# Mutating an antibody against a Bradyrhizobium protein

The target is a nuclear transport factor 2 family protein from Bradyrhizobium.

Target sequence (residues written without a prefix): MLKALFASASLAALALATPARAQEAKHDAEKLAVAYQDCVGKHDAACVASLYSKEGVQINPGGVFSDLKATYEKSFKDGTDHIVIRVSHVQPLSNDLVVADGDTDIFIKNDKGETKKVTMF

Starting antibody Fv (heavy chain H: and light chain L:, each numbered sequentially): VH: QVHLVQSGSELKKPGASVKVSCKASGYPIKHLEIKWVRQAPGQGLEWMGWIMDLFGGQAYAQGFTGRFVFSLDTSVDTAFLEISSLKTEDTGIYYCATNAPTDYDEDEPDPPITNVWGRGTLVTVSS VL: QSVLTQPPSASGTPGQSVNISCSGSSSNIGSTDVYWYQQLPGTAPKLLIYRNNQRASGVPDRFSGSKSDTSASLAISGLRSEDEADYYCATREIGSATMLFGGGTKLTVL

Predicted starting complex, target first:
Amino acid sequence: MLKALFASASLAALALATPARAQEAKHDAEKLAVAYQDCVGKHDAACVASLYSKEGVQINPGGVFSDLKATYEKSFKDGTDHIVIRVSHVQPLSNDLVVADGDTDIFIKNDKGETKKVTMF
Amino acid sequence: QVHLVQSGSELKKPGASVKVSCKASGYPIKHLEIKWVRQAPGQGLEWMGWIMDLFGGQAYAQGFTGRFVFSLDTSVDTAFLEISSLKTEDTGIYYCATNAPTDYDEDEPDPPITNVWGRGTLVTVSS
Amino acid sequence: QSVLTQPPSASGTPGQSVNISCSGSSSNIGSTDVYWYQQLPGTAPKLLIYRNNQRASGVPDRFSGSKSDTSASLAISGLRSEDEADYYCATREIGSATMLFGGGTKLTVL
Repeated sequence: MLKALFASASLAALALATPARAQEAKHDAEKLAVAYQDCVGKHDAACVASLYSKEGVQINPGGVFSDLKATYEKSFKDGTDHIVIRVSHVQPLSNDLVVADGDTDIFIKNDKGETKKVTMF
Repeated sequence: QVHLVQSGSELKKPGASVKVSCKASGYPIKHLEIKWVRQAPGQGLEWMGWIMDLFGGQAYAQGFTGRFVFSLDTSVDTAFLEISSLKTEDTGIYYCATNAPTDYDEDEPDPPITNVWGRGTLVTVSS
Repeated sequence: QSVLTQPPSASGTPGQSVNISCSGSSSNIGSTDVYWYQQLPGTAPKLLIYRNNQRASGVPDRFSGSKSDTSASLAISGLRSEDEADYYCATREIGSATMLFGGGTKLTVL
């Protein structure tokens, strides 16, 4: 059973249900990052919210499921177009928990249709 | 070309409050992550934390979770740091910083971060 | 929890090279990217090195960064008098939403 942990801005973590080697943990973190990118690129706030694990520590802080959805809906209205997540370092903490670190590029479209990139870590 | 312009020096007595401003120009602050850094006289740099409007995020470093409050007013592109119940050990220079936005371009895959700094605001707390 | 340790001072003569070390642990330098900042007297910090070994825009190539295991190093070759400044390493503790600075190194160019 995969459990994931992402901190706001730049911290991401994965928890694996089976014993994990560092290279396998990194692949799982990257797969979750791709799923996250796909949900955001579709502007599907419910999709984003569905990636959070109830069994692990929260990725991106939030209380109830509806708060997360509303947060991303506002972000899309504010111009968020898509994101790119780069997983750089992964450390298994236990058989069921992985911590990952990386950066996020946020691509924002303004009222003129121009896209700018803001990077967070 | 984002720039951060900070408010002027403050002289306060212990027990007072202070609110330091950091105005962004050249880019809307609602899309920036604003970081705060303290430097006590003759001492090193300390990360205090960060705030951003996008995704509603903020975080405070250990030691800054009580009397220190970050806020944003996106209508005037300004970030604020408020320090309440000032102590003499709060004396120092307070910097705001951010990551410069870049044009959408595949040629720069790993942009720098925390590369734009305000000039700092000196807060002096003395009786 | 580990603190990023830098020597409090370093010195060299014009034209020489100097290395400034930053020692941490597996949960910070060993797991996350390292940044280096220069602070000239009376000024705001300036980014020199990001992501371990990338020079920021306008930084001369005589400045370079590296890391190995749980330590990082800033190398400055061809020292000049204008390099006299305080130098800080910074990184993030894995699992933390905020960064850490090293204690800083005062570089004197004699």

All structures and binding effects here are computed predictions, not measurements.

## Loops of both chains

What happens when L:S31N and L:S96I are made together? Predicted binding stays about the same. The candidate adds an amide to CDR-L1 and a hydrophobic branch to CDR-L3, but neither it nor the starting antibody can be placed reliably on the target. The start remains the parent, the design on which further mutations are made.

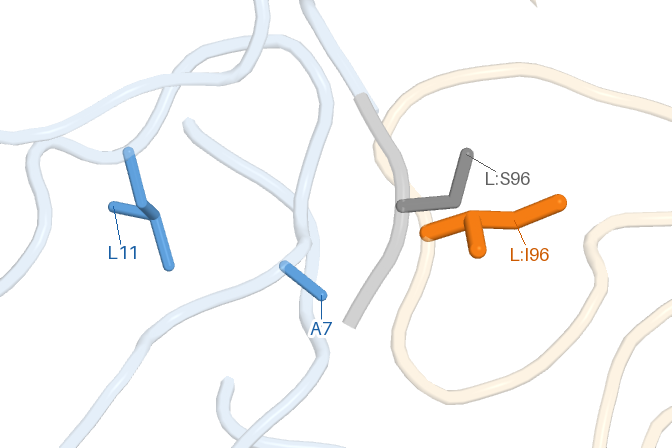
L:S96I near target A7 and L11, with the old side chain gray, the new one orange and target residues blue. These views use one predicted model apiece and draw its polar contacts as dashes; the text follows the consensus of the predictions, so the two can differ.

How does H:D53G with H:I113L fare? The predicted effect is neutral. Removing a charge from CDR-H2 and moving a side-chain branch in CDR-H3 leave the binding mode uncertain, so neither mutation is kept.

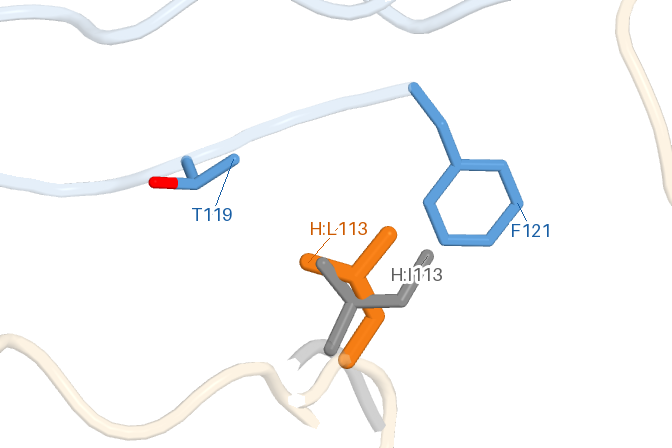
H:I113L beside target T119 and F121.

What does H:H31Y do in CDR-H1? The modelled interaction gets stronger. With histidine the antibody has no dependable placement, whereas tyrosine hydrogen-bonds to the backbone of target D78 and rests against D78 and I108. A large ring with a polar tip probably suits this partly polar, partly hydrophobic spot. This candidate becomes the parent.

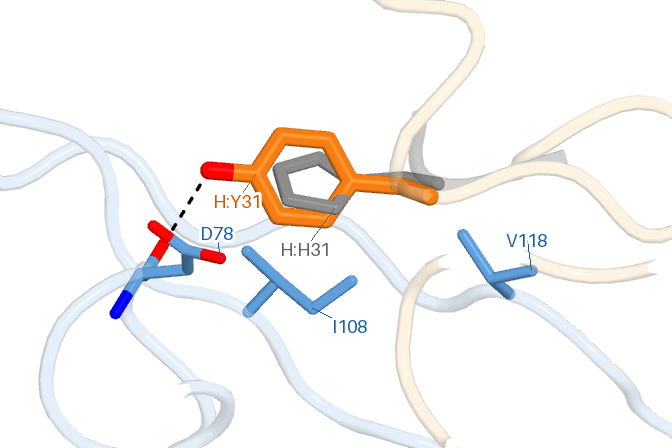
H:H31Y among target D78, I108 and V118.

## CDR-H3 and its neighbouring loops

What comes of pairing H:D105N with L:S27G? Binding is predicted to change little. In the parent, H:D105 only grazes target K117, and L:S27 only grazes Q91. Neither replacement holds a lasting contact. Hydrogen bonds from H:Q58 to target V64 and from L:S31 to Q91 also disappear, at no evident cost. The parent stays.

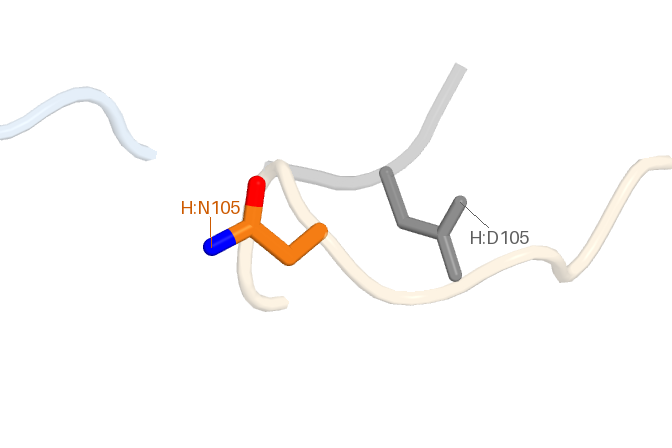
H:D105N, with no target residue near enough to draw.

And H:P111G together with L:R92K? The modelled interaction is about as strong as before, although the antibody shifts. Glycine gives up the proline's packing against target T119. In CDR-L3, lysine still lies against F121 but trades the arginine's salt bridge with D101 for a hydrogen bond to the G102 backbone, and sits near the like-charged K3. New light-chain packing on target H89 may offset losses that include the salt bridge from H:E108 to K117. Neither mutation is carried forward.

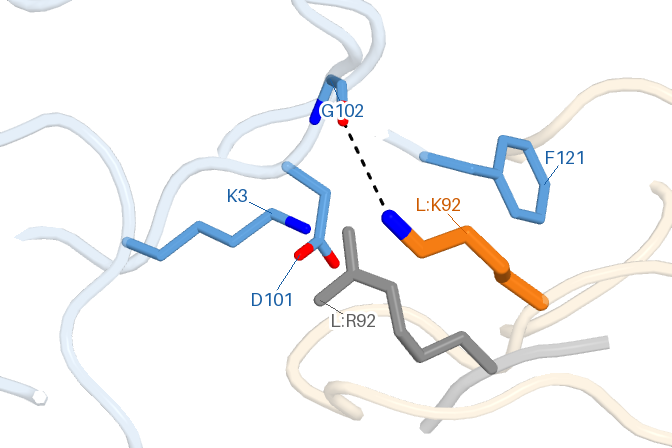
L:R92K with target K3, D101, G102 and F121.

How does H:Y31S affect the complex? It is expected to hurt. The tyrosine's hold on target D78 and I108 gives way to an uncertain binding mode. Serine also has a hydroxyl, but presumably lacks the reach and packing surface that the ring supplies. Tyrosine stays.

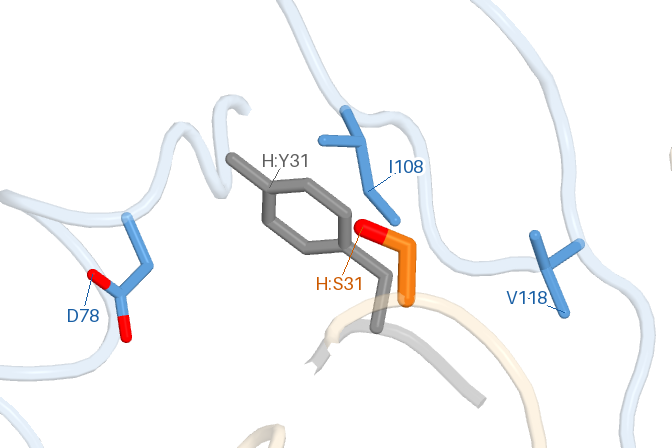
H:Y31S near target D78, I108 and V118.

What about H:P111A on its own? Predicted binding holds level. Where proline sits against target T119, alanine only brushes T119 and K117. Salt bridges from H:E108 to target K117 and from H:D110 to R86 are lost, while the H:E108 backbone gains a hydrogen bond to K117. This stretch of CDR-H3 seems able to rearrange cheaply, and the parent is unchanged.

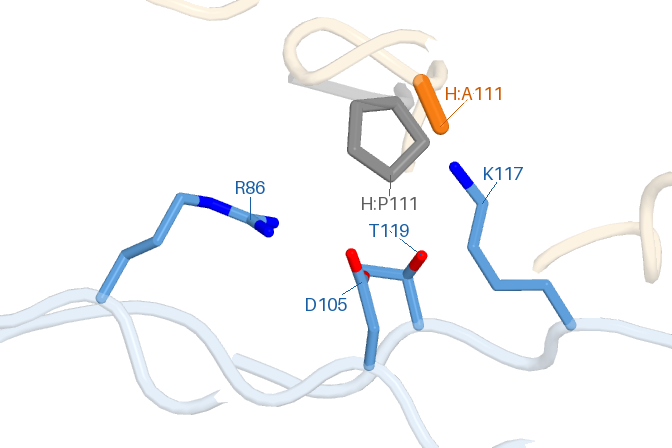
H:P111A with target R86, D105, K117 and T119.

## Around CDR-H2 and CDR-L1

What follows from H:G57F in CDR-H2? No real change in binding is predicted. Glycine skims target V64 and F65, while phenylalanine settles against the hydrophobic F65 and M120, and L:A97 gains contact with P61. The hydrogen bonds from H:Q58 to target V64 and from L:S31 to Q91 are lost, which may cancel the added packing. Glycine is retained.

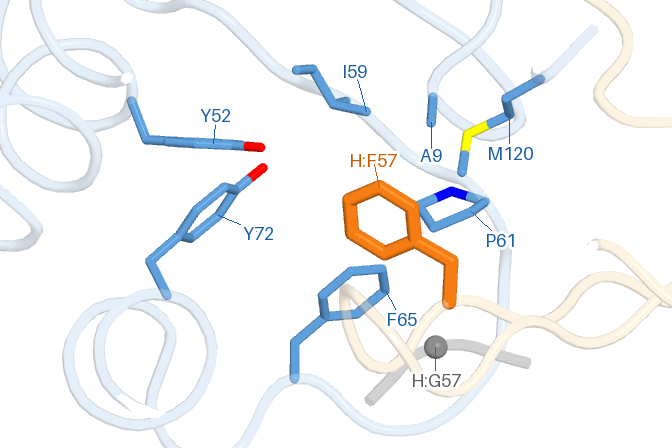
H:G57F amid target residues including P61, F65, Y72 and M120.

How does H:G57D compare with the parent? It too is predicted to bind about equally well. Aspartate finds no steady partner, and the H:Q58 backbone bond to target V64 disappears along with the salt bridges from H:E108 and H:D110. The contacts do not explain why these losses cost so little. The mutation is not kept.

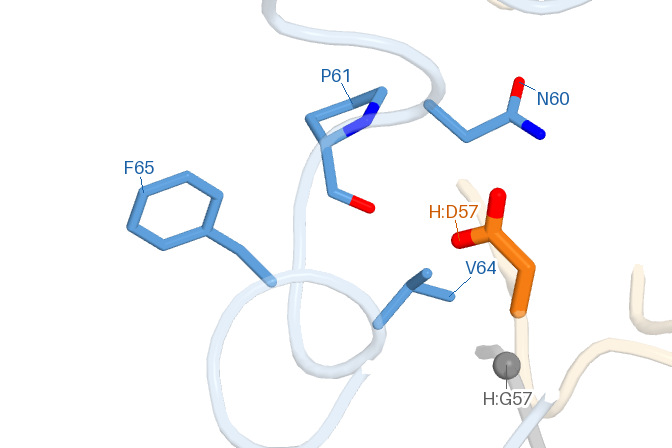
H:G57D near target N60, P61, V64 and F65.

What is the effect of L:S27H in CDR-L1? It is expected neither to help nor to hurt. Serine's faint contact with target Q91 is replaced by histidine lying against target L14, and L:I94 picks up H89. The H:Q58 and L:S31 hydrogen bonds again drop out, so this looks like an even exchange, and the parent stands.

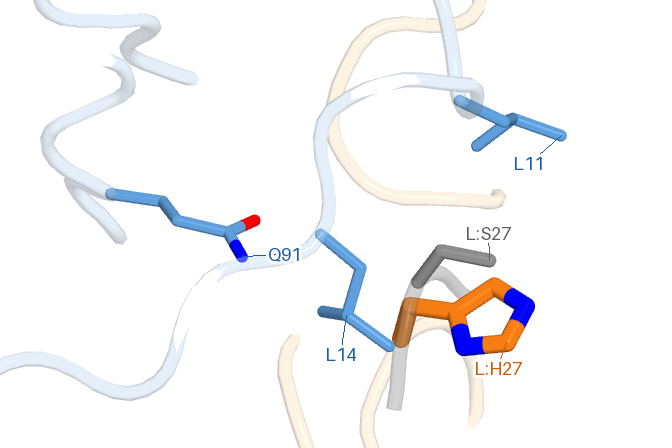
L:S27H with target L11, L14 and Q91.

How do H:M52N and H:D110S perform together? The candidate is predicted to bind more tightly. In CDR-H2, asparagine leans on target M120 as methionine does. In CDR-H3, serine gives up the aspartate's salt bridge and scarcely reaches R86. H:E33 gains packing against target M120 but loses its hydrogen bond to the F121 backbone, and H:F55 leaves S75. These contacts offer no clear reason for the gain, and neither mutation can be credited alone. Both enter the new parent.

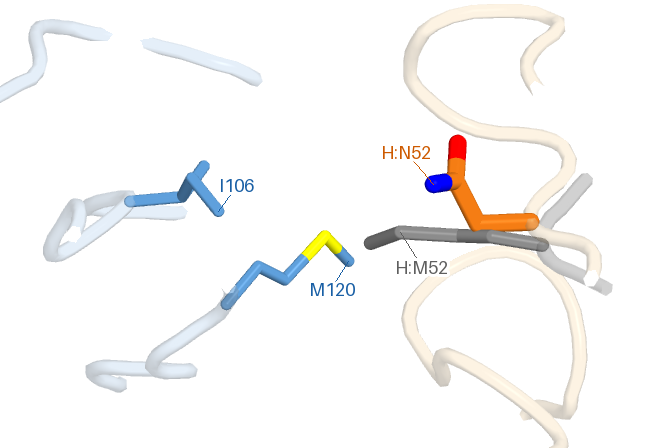
H:M52N beside target I106 and M120.

What does L:S31N do by itself on this parent? The modelled interaction holds steady. Serine lightly touches target H89, whereas the longer asparagine lies against Q91 and hydrogen-bonds to it. Such a bond may do little more than replace bonds to water. Serine stays.

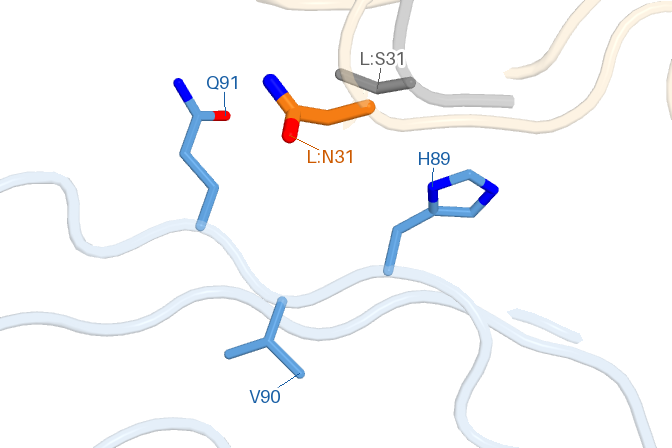
L:S31N near target H89, V90 and Q91.

## Around CDR-H1 and CDR-H3

Where does H:Y31T lead? The predicted effect is negative. Without the tyrosine against target D78 and I108, the antibody again has no reliable placement. Threonine offers a hydroxyl and a methyl group, but like serine it is probably too short to span this site. The parent keeps tyrosine.

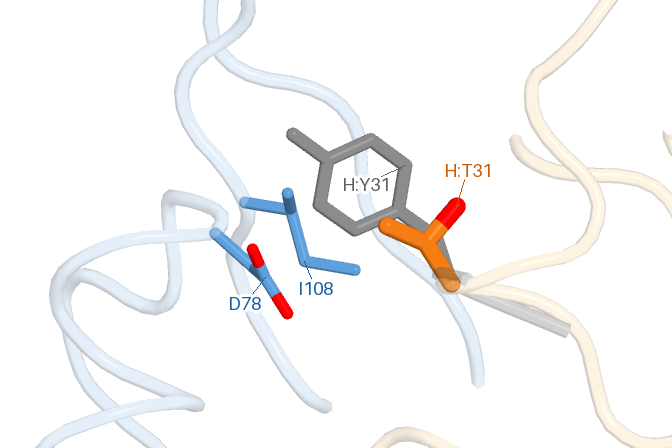
H:Y31T with target D78 and I108.

What happens with H:I113A in CDR-H3? The modelled interaction gets much stronger. Both isoleucine and alanine contact target F121, the last residue of the chain shown, but the surroundings change. H:K35 now hydrogen-bonds to the F121 backbone, and H:E33 and H:W50 close against target A9. Packing is lost between H:P101 and V118, H:P111 and T119, and L:R92 and F121.

A plausible reading is that the smaller side chain lets the target's end seat better between the antibody chains. Leucine, which brings no predicted gain in an earlier paired candidate, would free no such room. H:I113A is carried forward.

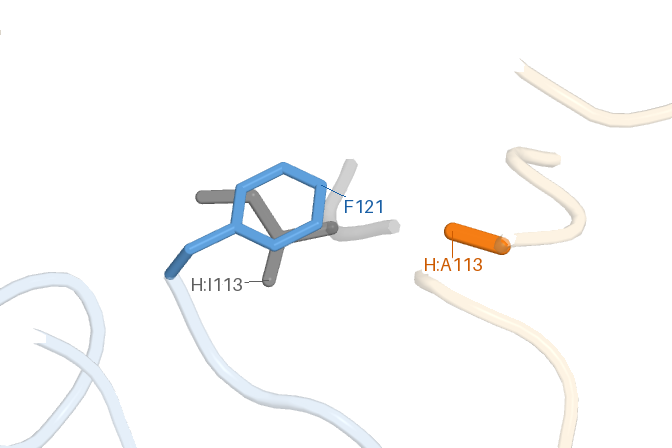
H:I113A at target F121, with the old binder laid onto the new pose.

How does the CDR-H1 mutation H:K35R turn out? This candidate is predicted to bind more weakly. Arginine preserves the lysine's charge and its hydrogen bond to the target F121 backbone, and H:T102 gains a bond to the K117 backbone. However, L:M99 loses its packing against F121, so the bulkier group may disturb how that residue sits. Lysine is retained.

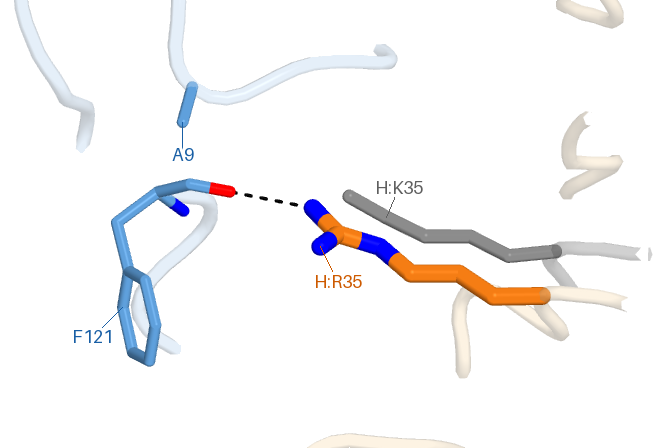
H:K35R near target A9 and F121.

What about H:Y104S in CDR-H3? The modelled interaction gets weaker. Tyrosine lies across target F107, T115 and K117, with its backbone hydrogen-bonded to that of T115. Serine still meets F107 and T115 but loses both the K117 contact and the backbone bond. The ring probably helps hold the loop along this target strand, and it stays.

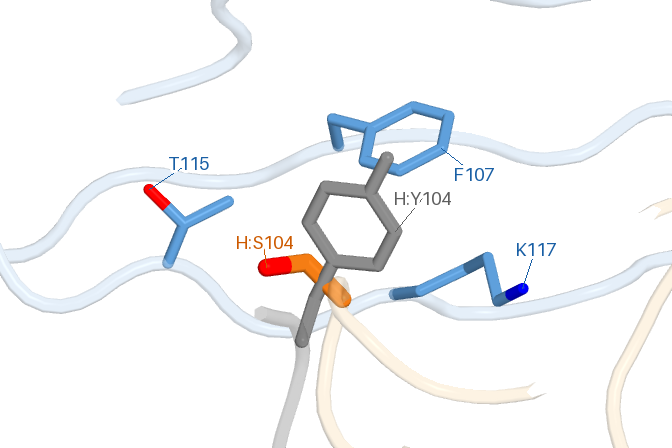
H:Y104S with target F107, T115 and K117.

What results from combining H:Y31R with L:S96W? The pair is expected to hurt. Arginine is long enough to keep the bond to the target D78 backbone and the contact with I108, but lacks the tyrosine's packing against D78. In CDR-L3, serine skims target S8 and A12, and tryptophan only skims S8. Elsewhere H:Y27 leaves target K116, while H:W50 gains F65 and H:T102 bonds to the K117 backbone. Losing the tyrosine ring is a plausible cause, but the mutations cannot be separated. Neither is kept.

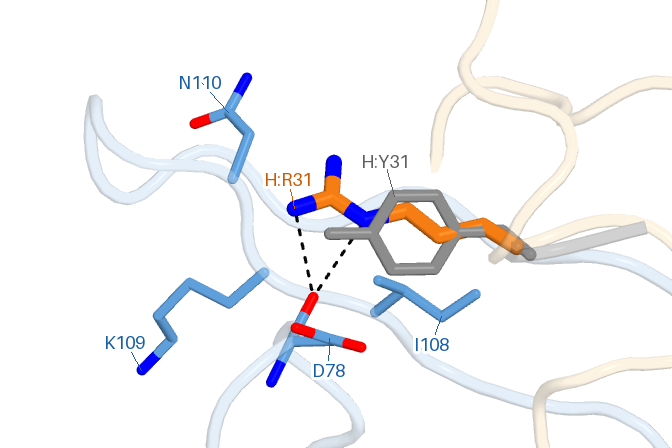
H:Y31R among target D78, I108, K109 and N110.

## The whole interface

The best design carries H:H31Y, H:M52N, H:D110S and H:I113A. It is predicted to bind far more tightly than the start, with a confidently modelled interface.

Its sequence is: VH: QVHLVQSGSELKKPGASVKVSCKASGYPIKYLEIKWVRQAPGQGLEWMGWINDLFGGQAYAQGFTGRFVFSLDTSVDTAFLEISSLKTEDTGIYYCATNAPTDYDEDEPSPPATNVWGRGTLVTVSS VL: QSVLTQPPSASGTPGQSVNISCSGSSSNIGSTDVYWYQQLPGTAPKLLIYRNNQRASGVPDRFSGSKSDTSASLAISGLRSEDEADYYCATREIGSATMLFGGGTKLTVL

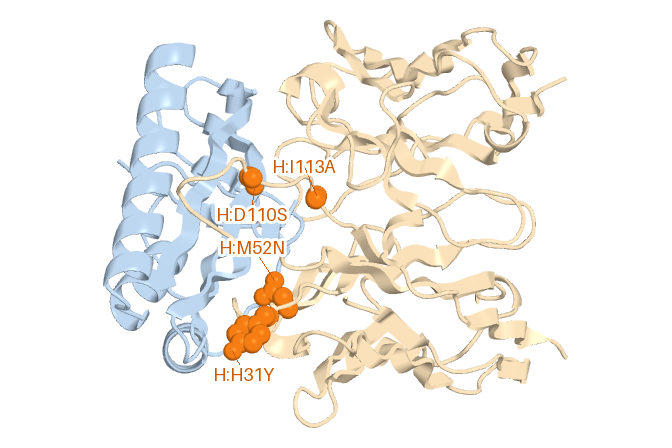
The final complex, with the target pale blue, the binder pale orange and side chains that differ from the start as orange spheres.

What, then, does this target want from a binder? The predictions favor tyrosine at H:31, against target D78 and I108, and at H:104, across F107, T115 and K117. Around target F121 they favor a small alanine at H:113 and lysine at H:35, with L:Y35, L:L47, L:Y50 and L:M99 supplying hydrophobic surroundings. Asparagine at H:52 and serine at H:110 are supported only as a pair.

Other modelled contacts are not probed by mutation. H:F55 fills a hydrophobic patch that includes target L11, Y72, I106 and M120, while H:E33 and H:W50 hold A9 and S10. Salt bridges join H:K30 to target D78, H:D103 to K116, L:D33 to R86, and L:R51 to D103 and D105.

The predictions argue against short polar residues in place of the tyrosines at H:31 and H:104, and against extra bulk at H:35 or H:113. The mutations tried at H:57, H:111, L:27 and L:31 are tolerated but bring no predicted gain, even when they add a contact.